Mutating a minibinder against the AseR repressor

A tryptophan on a strand is the landmark of this site on AseR, an HTH-type transcriptional repressor from Bacillota. Nearby lie two cysteines, several acidic side chains and a loop with accessible backbone groups. A 91-residue minibinder faced this surface mainly with its third and fourth helices. Nothing was tested at the bench, so all structures and binding effects here are model predictions.

Target: MVPVESSPSAKVNGDMAAAFKALSDGTRLGVLRMLTSGELCACELLEGFHISQPTLSYHMNMLCGAGLVNARRDGAWVHYSLNRERLRAVRAQLDEIIDDNGSNGDDHKWCCSGGSMTSC

Starting binder: MSEVERALRRIRELAASGDKANKDEMLRILVDLAAEGAADYFQQAYYAFRDFLVKNFGEDDPEGQRWRARARELRRLMHRLYEERKRQQQQ

Predicted structure:
Amino acid sequence: MVPVESSPSAKVNGDMAAAFKALSDGTRLGVLRMLTSGELCACELLEGFHISQPTLSYHMNMLCGAGLVNARRDGAWVHYSLNRERLRAVRAQLDEIIDDNGSNGDDHKWCCSGGSMTSC
Amino acid sequence: MSEVERALRRIRELAASGDKANKDEMLRILVDLAAEGAADYFQQAYYAFRDFLVKNFGEDDPEGQRWRARARELRRLMHRLYEERKRQQQQ
Repeated sequence: MVPVESSPSAKVNGDMAAAFKALSDGTRLGVLRMLTSGELCACELLEGFHISQPTLSYHMNMLCGAGLVNARRDGAWVHYSLNRERLRAVRAQLDEIIDDNGSNGDDHKWCCSGGSMTSC
Repeated sequence: MSEVERALRRIRELAASGDKANKDEMLRILVDLAAEGAADYFQQAYYAFRDFLVKNFGEDDPEGQRWRARARELRRLMHRLYEERKRQQQQ
């Protein structure tokens, strides 16, 4: 794990870690899947799970707090929708790790963390 | 205290008892709240009833499934009526 001692990378990694923490739950992943086809109210989300309303509310607060889901109140109803822009940003961070075609001109690709520079 | 406030209090009391026999009276309260058009009170009562059913019946229990389905259909009807009323108010 990269140390978090006052570096710009530590803040970016912290933001991503928060997003992945919110994603690291089966119920919350199920919620996101239900929302792929559009906005749903809390009642409709509950139909997909055998959990109490307070338990769903906890999960929704985690998702909303990480910016992955938006909430909208319409009278007696609370509606939830995906924050697709945020989800795409999370995907893009993973793509930066996966995408190995990013040499910077003449730069060699260096192996990580051994204390020496080697060609991979 | 209003009739709808008494109904919400009553369904919450019944849910807290944990007695499965109370499900019949709880559904009647939901029907009455739907008939009154009290959308906010209905929604709160619906959550109390659904949470009671989830707590007191297993996910695969056929009786629990039937009662959750009954509650769900009433909720969907109430939601449809709410949306129809909202559309009429916008005209």

Each mutant was made from, and compared with, the best design so far. Mutations always refer to the binder.

1. R75L replaced a helix 4 arginine that lay against target Cys43 and formed a salt bridge with target Glu47. The predicted effect was negative. Leucine reached target Cys43 and Trp77, and binder Arg72 took up a salt bridge with Glu47, but this apparently did not make up for removing a positive charge beside an acidic helix.

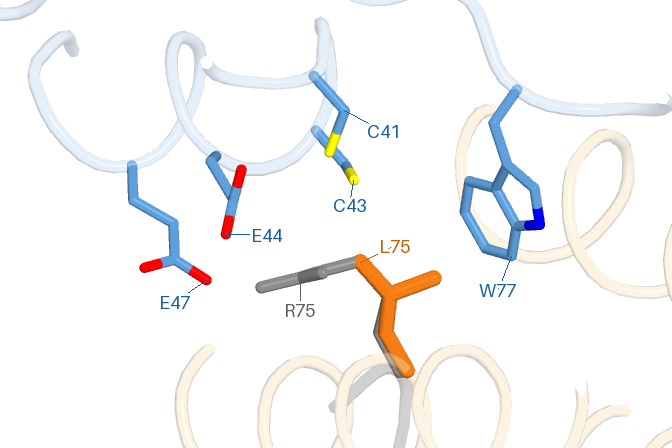
R75L near target Cys43, Glu47 and Trp77, with the old side chain gray, the new one orange and target residues blue. Each close-up shows one of several predicted models, with close polar atoms joined by dashes; only those that persist from model to model count as bonds in the text.

2. Y47R+E59W changed a helix 3 tyrosine resting on target Cys43, Leu46 and Gln53, and a loop glutamate touching target His50. The pair was predicted to be strongly deleterious. The model could no longer place the binder reliably. A charge on a partly nonpolar patch or a bulky ring in the loop could each be responsible.

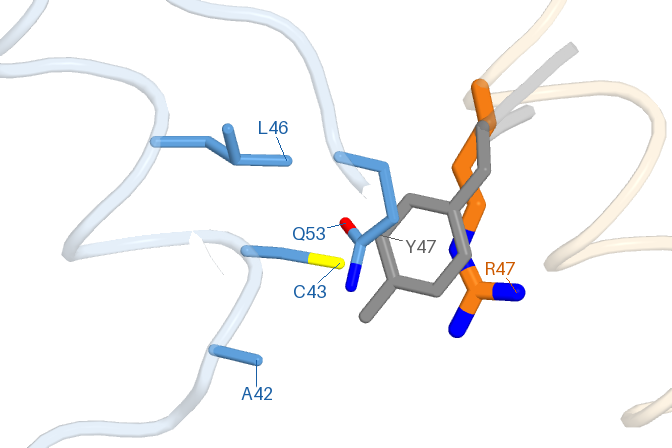
Y47R with target Ala42, Cys43, Leu46 and Gln53.

3. A39S+H79M altered an alanine that grazed target Ala76 and a helix 4 histidine that leaned on target Trp77. Predicted affinity was higher, and both mutations were carried forward. Ser39 stayed peripheral, while Met79 touched target Cys41 and Cys43 as well as Trp77. A flexible, nonpolar side chain plausibly suits this sulfur-rich, aromatic surface, though this mutant alone could not divide the credit.

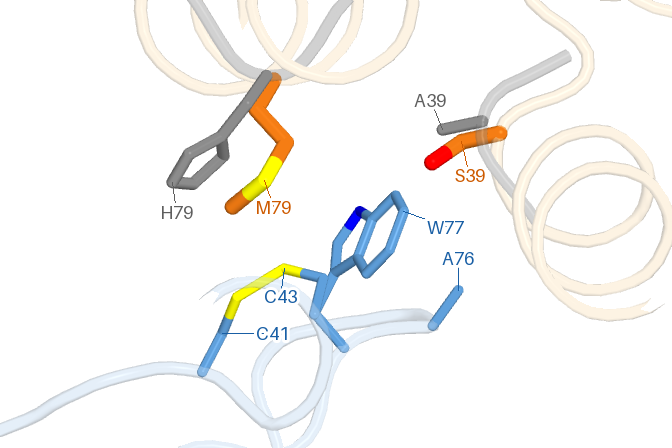
H79M and A39S with target Cys41, Cys43, Ala76 and Trp77.

4. M79H put histidine back in place of the methionine spanning target Cys41, Cys43 and Trp77, leaving binder Ser39 in place. This was predicted to impair binding. The histidine touched only Trp77. The reversion isolated a contribution from Met79, probably through its reach toward the cysteines, and the methionine stayed.

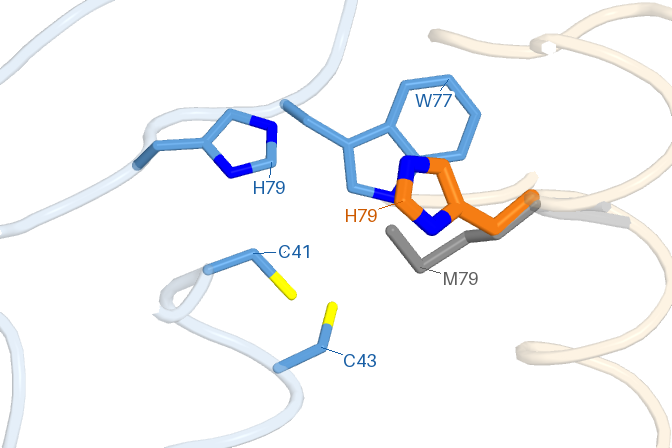
M79H with target Cys41, Cys43, Trp77 and the target's own His79.

5. Q43V replaced a helix 3 glutamine that contacted target Ala76 and Trp77 and hydrogen bonded to the Ala76 backbone. It was predicted to be beneficial and joined the best design so far. Valine gave up the hydrogen bond but kept both neighbors. A compact hydrophobic group may cover them at less cost than a flexible amide that must shed water.

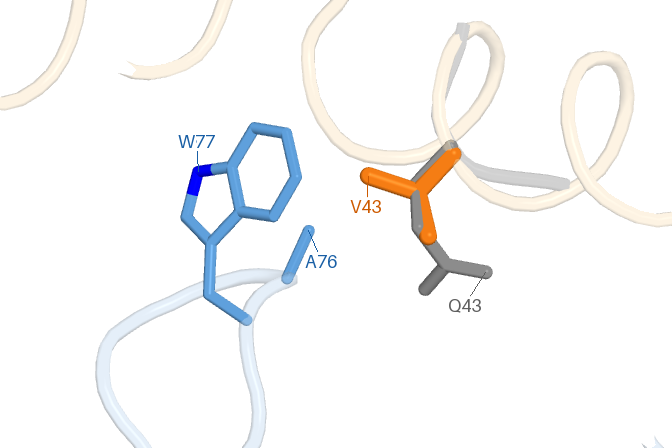
Q43V beside target Ala76 and Trp77.

6. D40I+Y82W changed an aspartate next to target Ala76 and a tyrosine that sat against target Asp74 and Trp77, hydrogen bonding to the side chain and backbone of Asp74. Predicted affinity was much lower. No dependable binding arrangement emerged. Tryptophan is bulkier and lacks the tyrosine hydroxyl, which offers one explanation, but the isoleucine could also have been at fault.

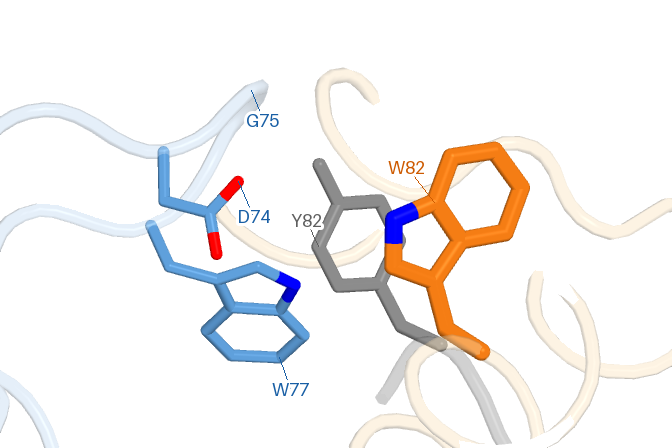
Y82W, laid onto the earlier design's pose, with target Asp74, Gly75 and Trp77.

7. Y47V+E59D shortened both the tyrosine on target Cys43, Leu46 and Gln53 and the glutamate on target His50. The predicted effect was strongly negative. Valine retained only Gln53. Asp59 still met His50, but binder Phe57 lost its backbone hydrogen bond to that histidine. Uncovering Cys43 and Leu46 was a likely cost, although neither mutation was tested alone.

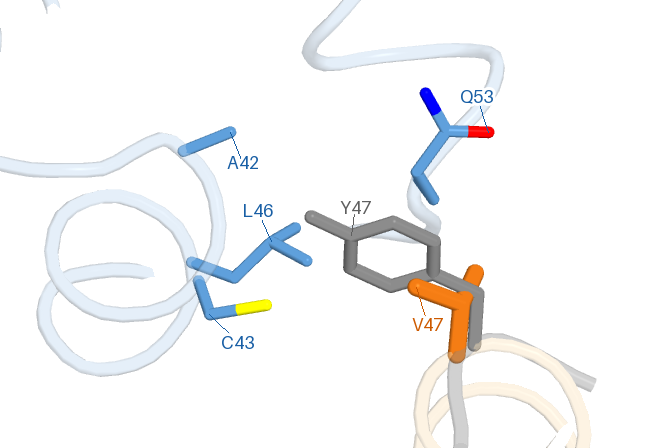
Y47V with target Ala42, Cys43, Leu46 and Gln53.

8. R72W exchanged a helix 4 arginine lying against target Glu47 for tryptophan. It was predicted to impair binding severely. The modelled placement of the binder became uncertain, so no new contacts could be trusted. A rigid, uncharged ring is presumably a poor partner for a carboxylate that had a flexible cation beside it.

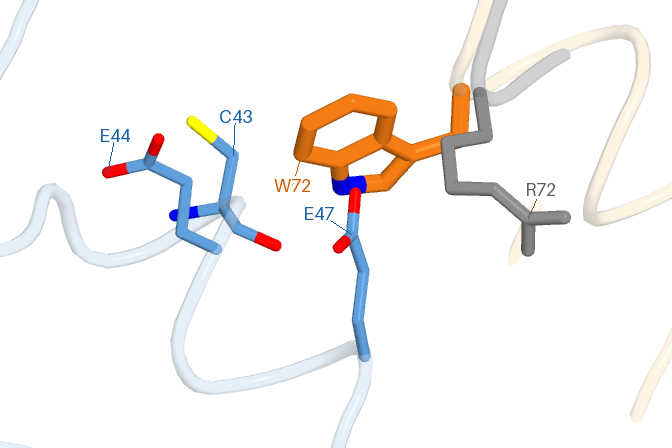
R72W, laid onto the earlier design's pose, with target Cys43, Glu44 and Glu47.

9. S39W+K86Y replaced a serine that just brushed target Ala76 and Trp77, and a lysine that formed a salt bridge with target Asp74 while sitting near the like-charged target Arg72. The combination was predicted to be deleterious. Trp39 found no stable partner, and Tyr86 hardly reached Asp74. Binder Arg75 also lost its salt bridge to target Glu47, while binder Arg50 gained one. Losing the lysine's charge pair may have mattered, but the two mutations were not separated.

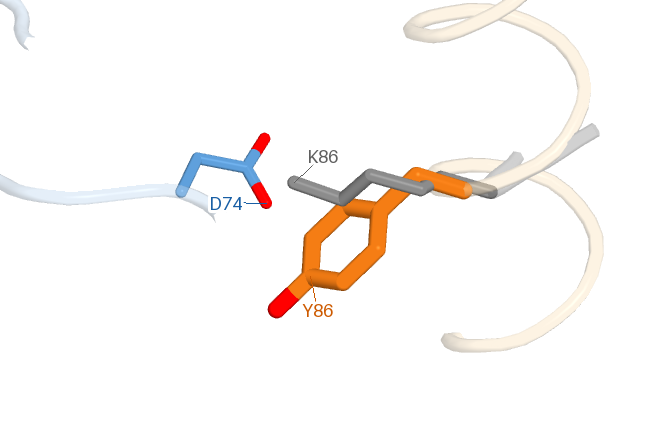
K86Y beside target Asp74.

10. D51Y changed a helix 3 aspartate that nestled against target Ser52 and hydrogen bonded to the backbone of target Gln53. Predicted affinity fell sharply. The model failed to settle on a bound position. A small carboxylate is well suited to accepting a backbone hydrogen bond at the start of a helix, and tyrosine probably could neither do that job nor fit the space.

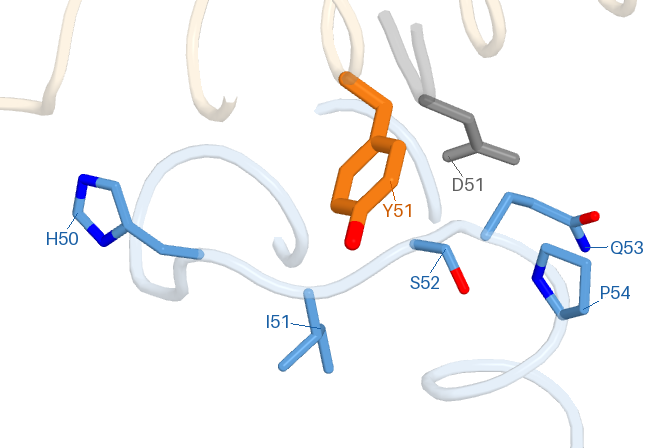
D51Y with target His50, Ile51, Ser52, Gln53 and Pro54.

11. D51E lengthened the same aspartate, the partner of target Ser52 and Gln53, by one methylene. This too was predicted to be strongly deleterious. Glutamate kept both interactions, but binder Val54 and Phe57 lost their backbone hydrogen bonds to target His50, and Val54 left target Ile51. The extra length seems to have pushed the neighboring segment away, so size appeared to matter even with the charge conserved.

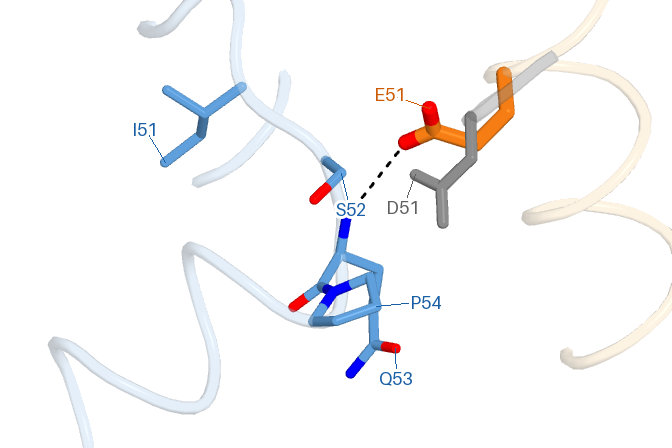
D51E with target Ile51, Ser52, Gln53 and Pro54.

12. Y47M put methionine in place of the tyrosine covering target Cys43, Leu46 and Gln53. The predicted effect was negative. Methionine kept those neighbors and added target Ala42, so the contacts alone did not explain the loss. A broad, rigid ring may fill this patch better, which would also fit the mutants carrying arginine or valine here.

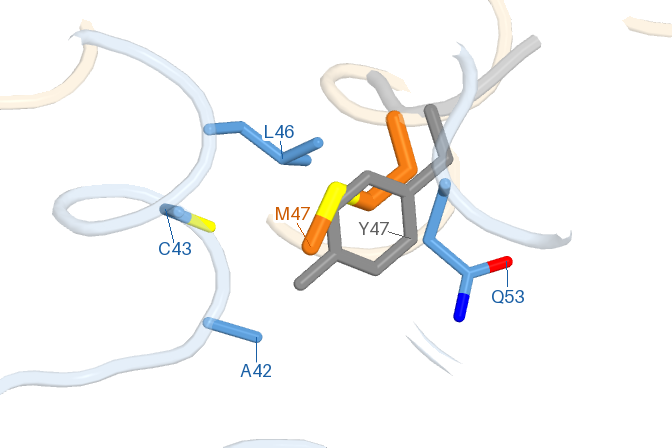
Y47M with target Ala42, Cys43, Leu46 and Gln53.

13. M79V shortened the methionine that, in the best design so far, contacted target Cys41 and Trp77. Predicted affinity was lower. Valine, like histidine earlier, touched only Trp77. Being hydrophobic was apparently not enough, and the position seemed to need the length to reach Cys41.

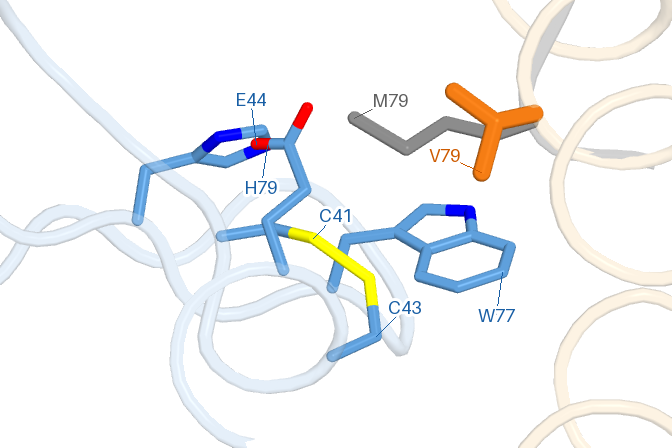
M79V with target Cys41, Cys43, Glu44, Trp77 and the target's own His79.

14. E59Q removed the charge from the loop glutamate next to target His50. It was predicted to be roughly neutral and was not kept. Glutamine maintained the contact, suggesting that this position did not depend on a negative charge.

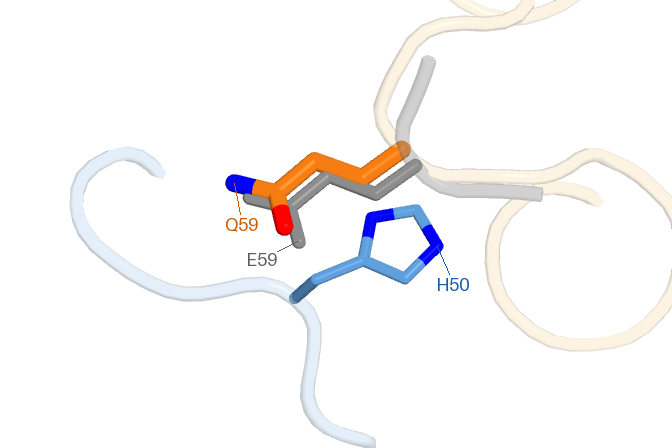
E59Q beside target His50.

15. R50H replaced a helix 3 arginine that rested on target Leu46 and hydrogen bonded to the backbones of target Leu46, Phe49 and Ile51. It was predicted to improve binding and was carried forward. The histidine kept the Leu46 contact and only the Ile51 hydrogen bond. Meanwhile, binder Tyr46 settled against target Cys43 and Glu47, and binder Asp51 against target Gln53. The compact ring may have let helix 3 seat more snugly.

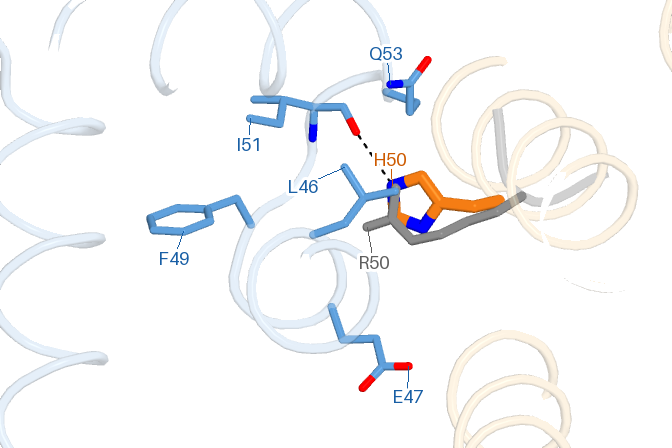
R50H with target Leu46, Glu47, Phe49, Ile51 and Gln53.

16. Y46A removed a helix 3 aromatic ring that lay on target Cys43 and Glu47 and hydrogen bonded to the latter. It was predicted to be deleterious. Alanine made no lasting contact, and binder Phe42 lost touch with target Trp77. The tyrosine probably earned its place by supplying both nonpolar surface and a hydroxyl.

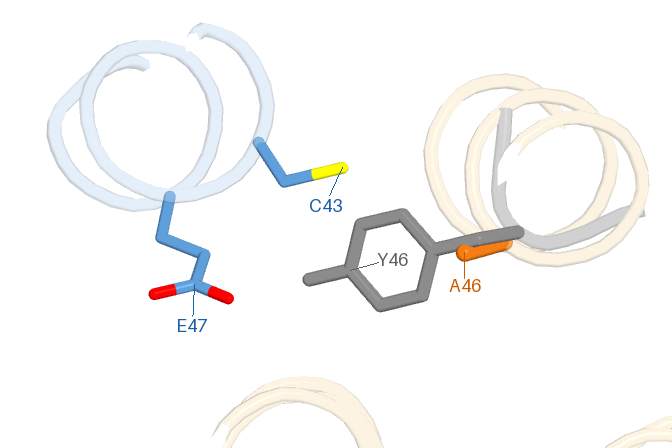
Y46A with target Cys43 and Glu47.

The best design overall was mutant 15, carrying A39S+Q43V+R50H+H79M. Its predicted binding was far better than that of the starting design, and its interface was modelled with confidence.

Final binder: MSEVERALRRIRELAASGDKANKDEMLRILVDLAAEGASDYFVQAYYAFHDFLVKNFGEDDPEGQRWRARARELRRLMMRLYEERKRQQQQ

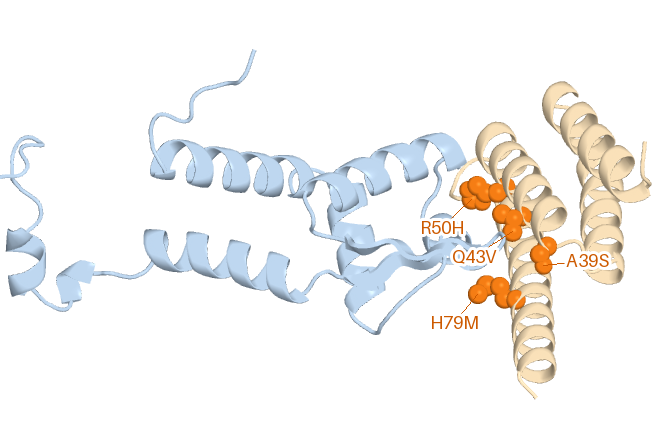
The whole final complex, with the target pale blue, the binder pale orange and side chains that differ from the start as orange spheres.

For this target, the predictions favor nonpolar cover around Trp77 and the cysteines, with a compact valine at binder position 43 and a long methionine at 79. They favor tyrosines at binder positions 46 and 47 over the helix bearing target Cys43, Leu46 and Glu47. Along the target's backbone from His50 to Gln53, they prefer short polar side chains, histidine at binder position 50 and aspartate at 51, with binder Val54 and Phe57 close enough to hydrogen bond to target His50.

The predictions also favor keeping binder Arg72 and Arg75 opposite target Glu47. Binder Tyr82 and Lys86 look worth keeping opposite target Asp74, though each was changed only as part of a pair. Binder position 59 tolerated losing its charge. The changes to avoid, on these predictions, are enlarging Asp51, removing either helix 3 tyrosine, shortening Met79, and swapping the arginines that face Glu47 for hydrophobic residues.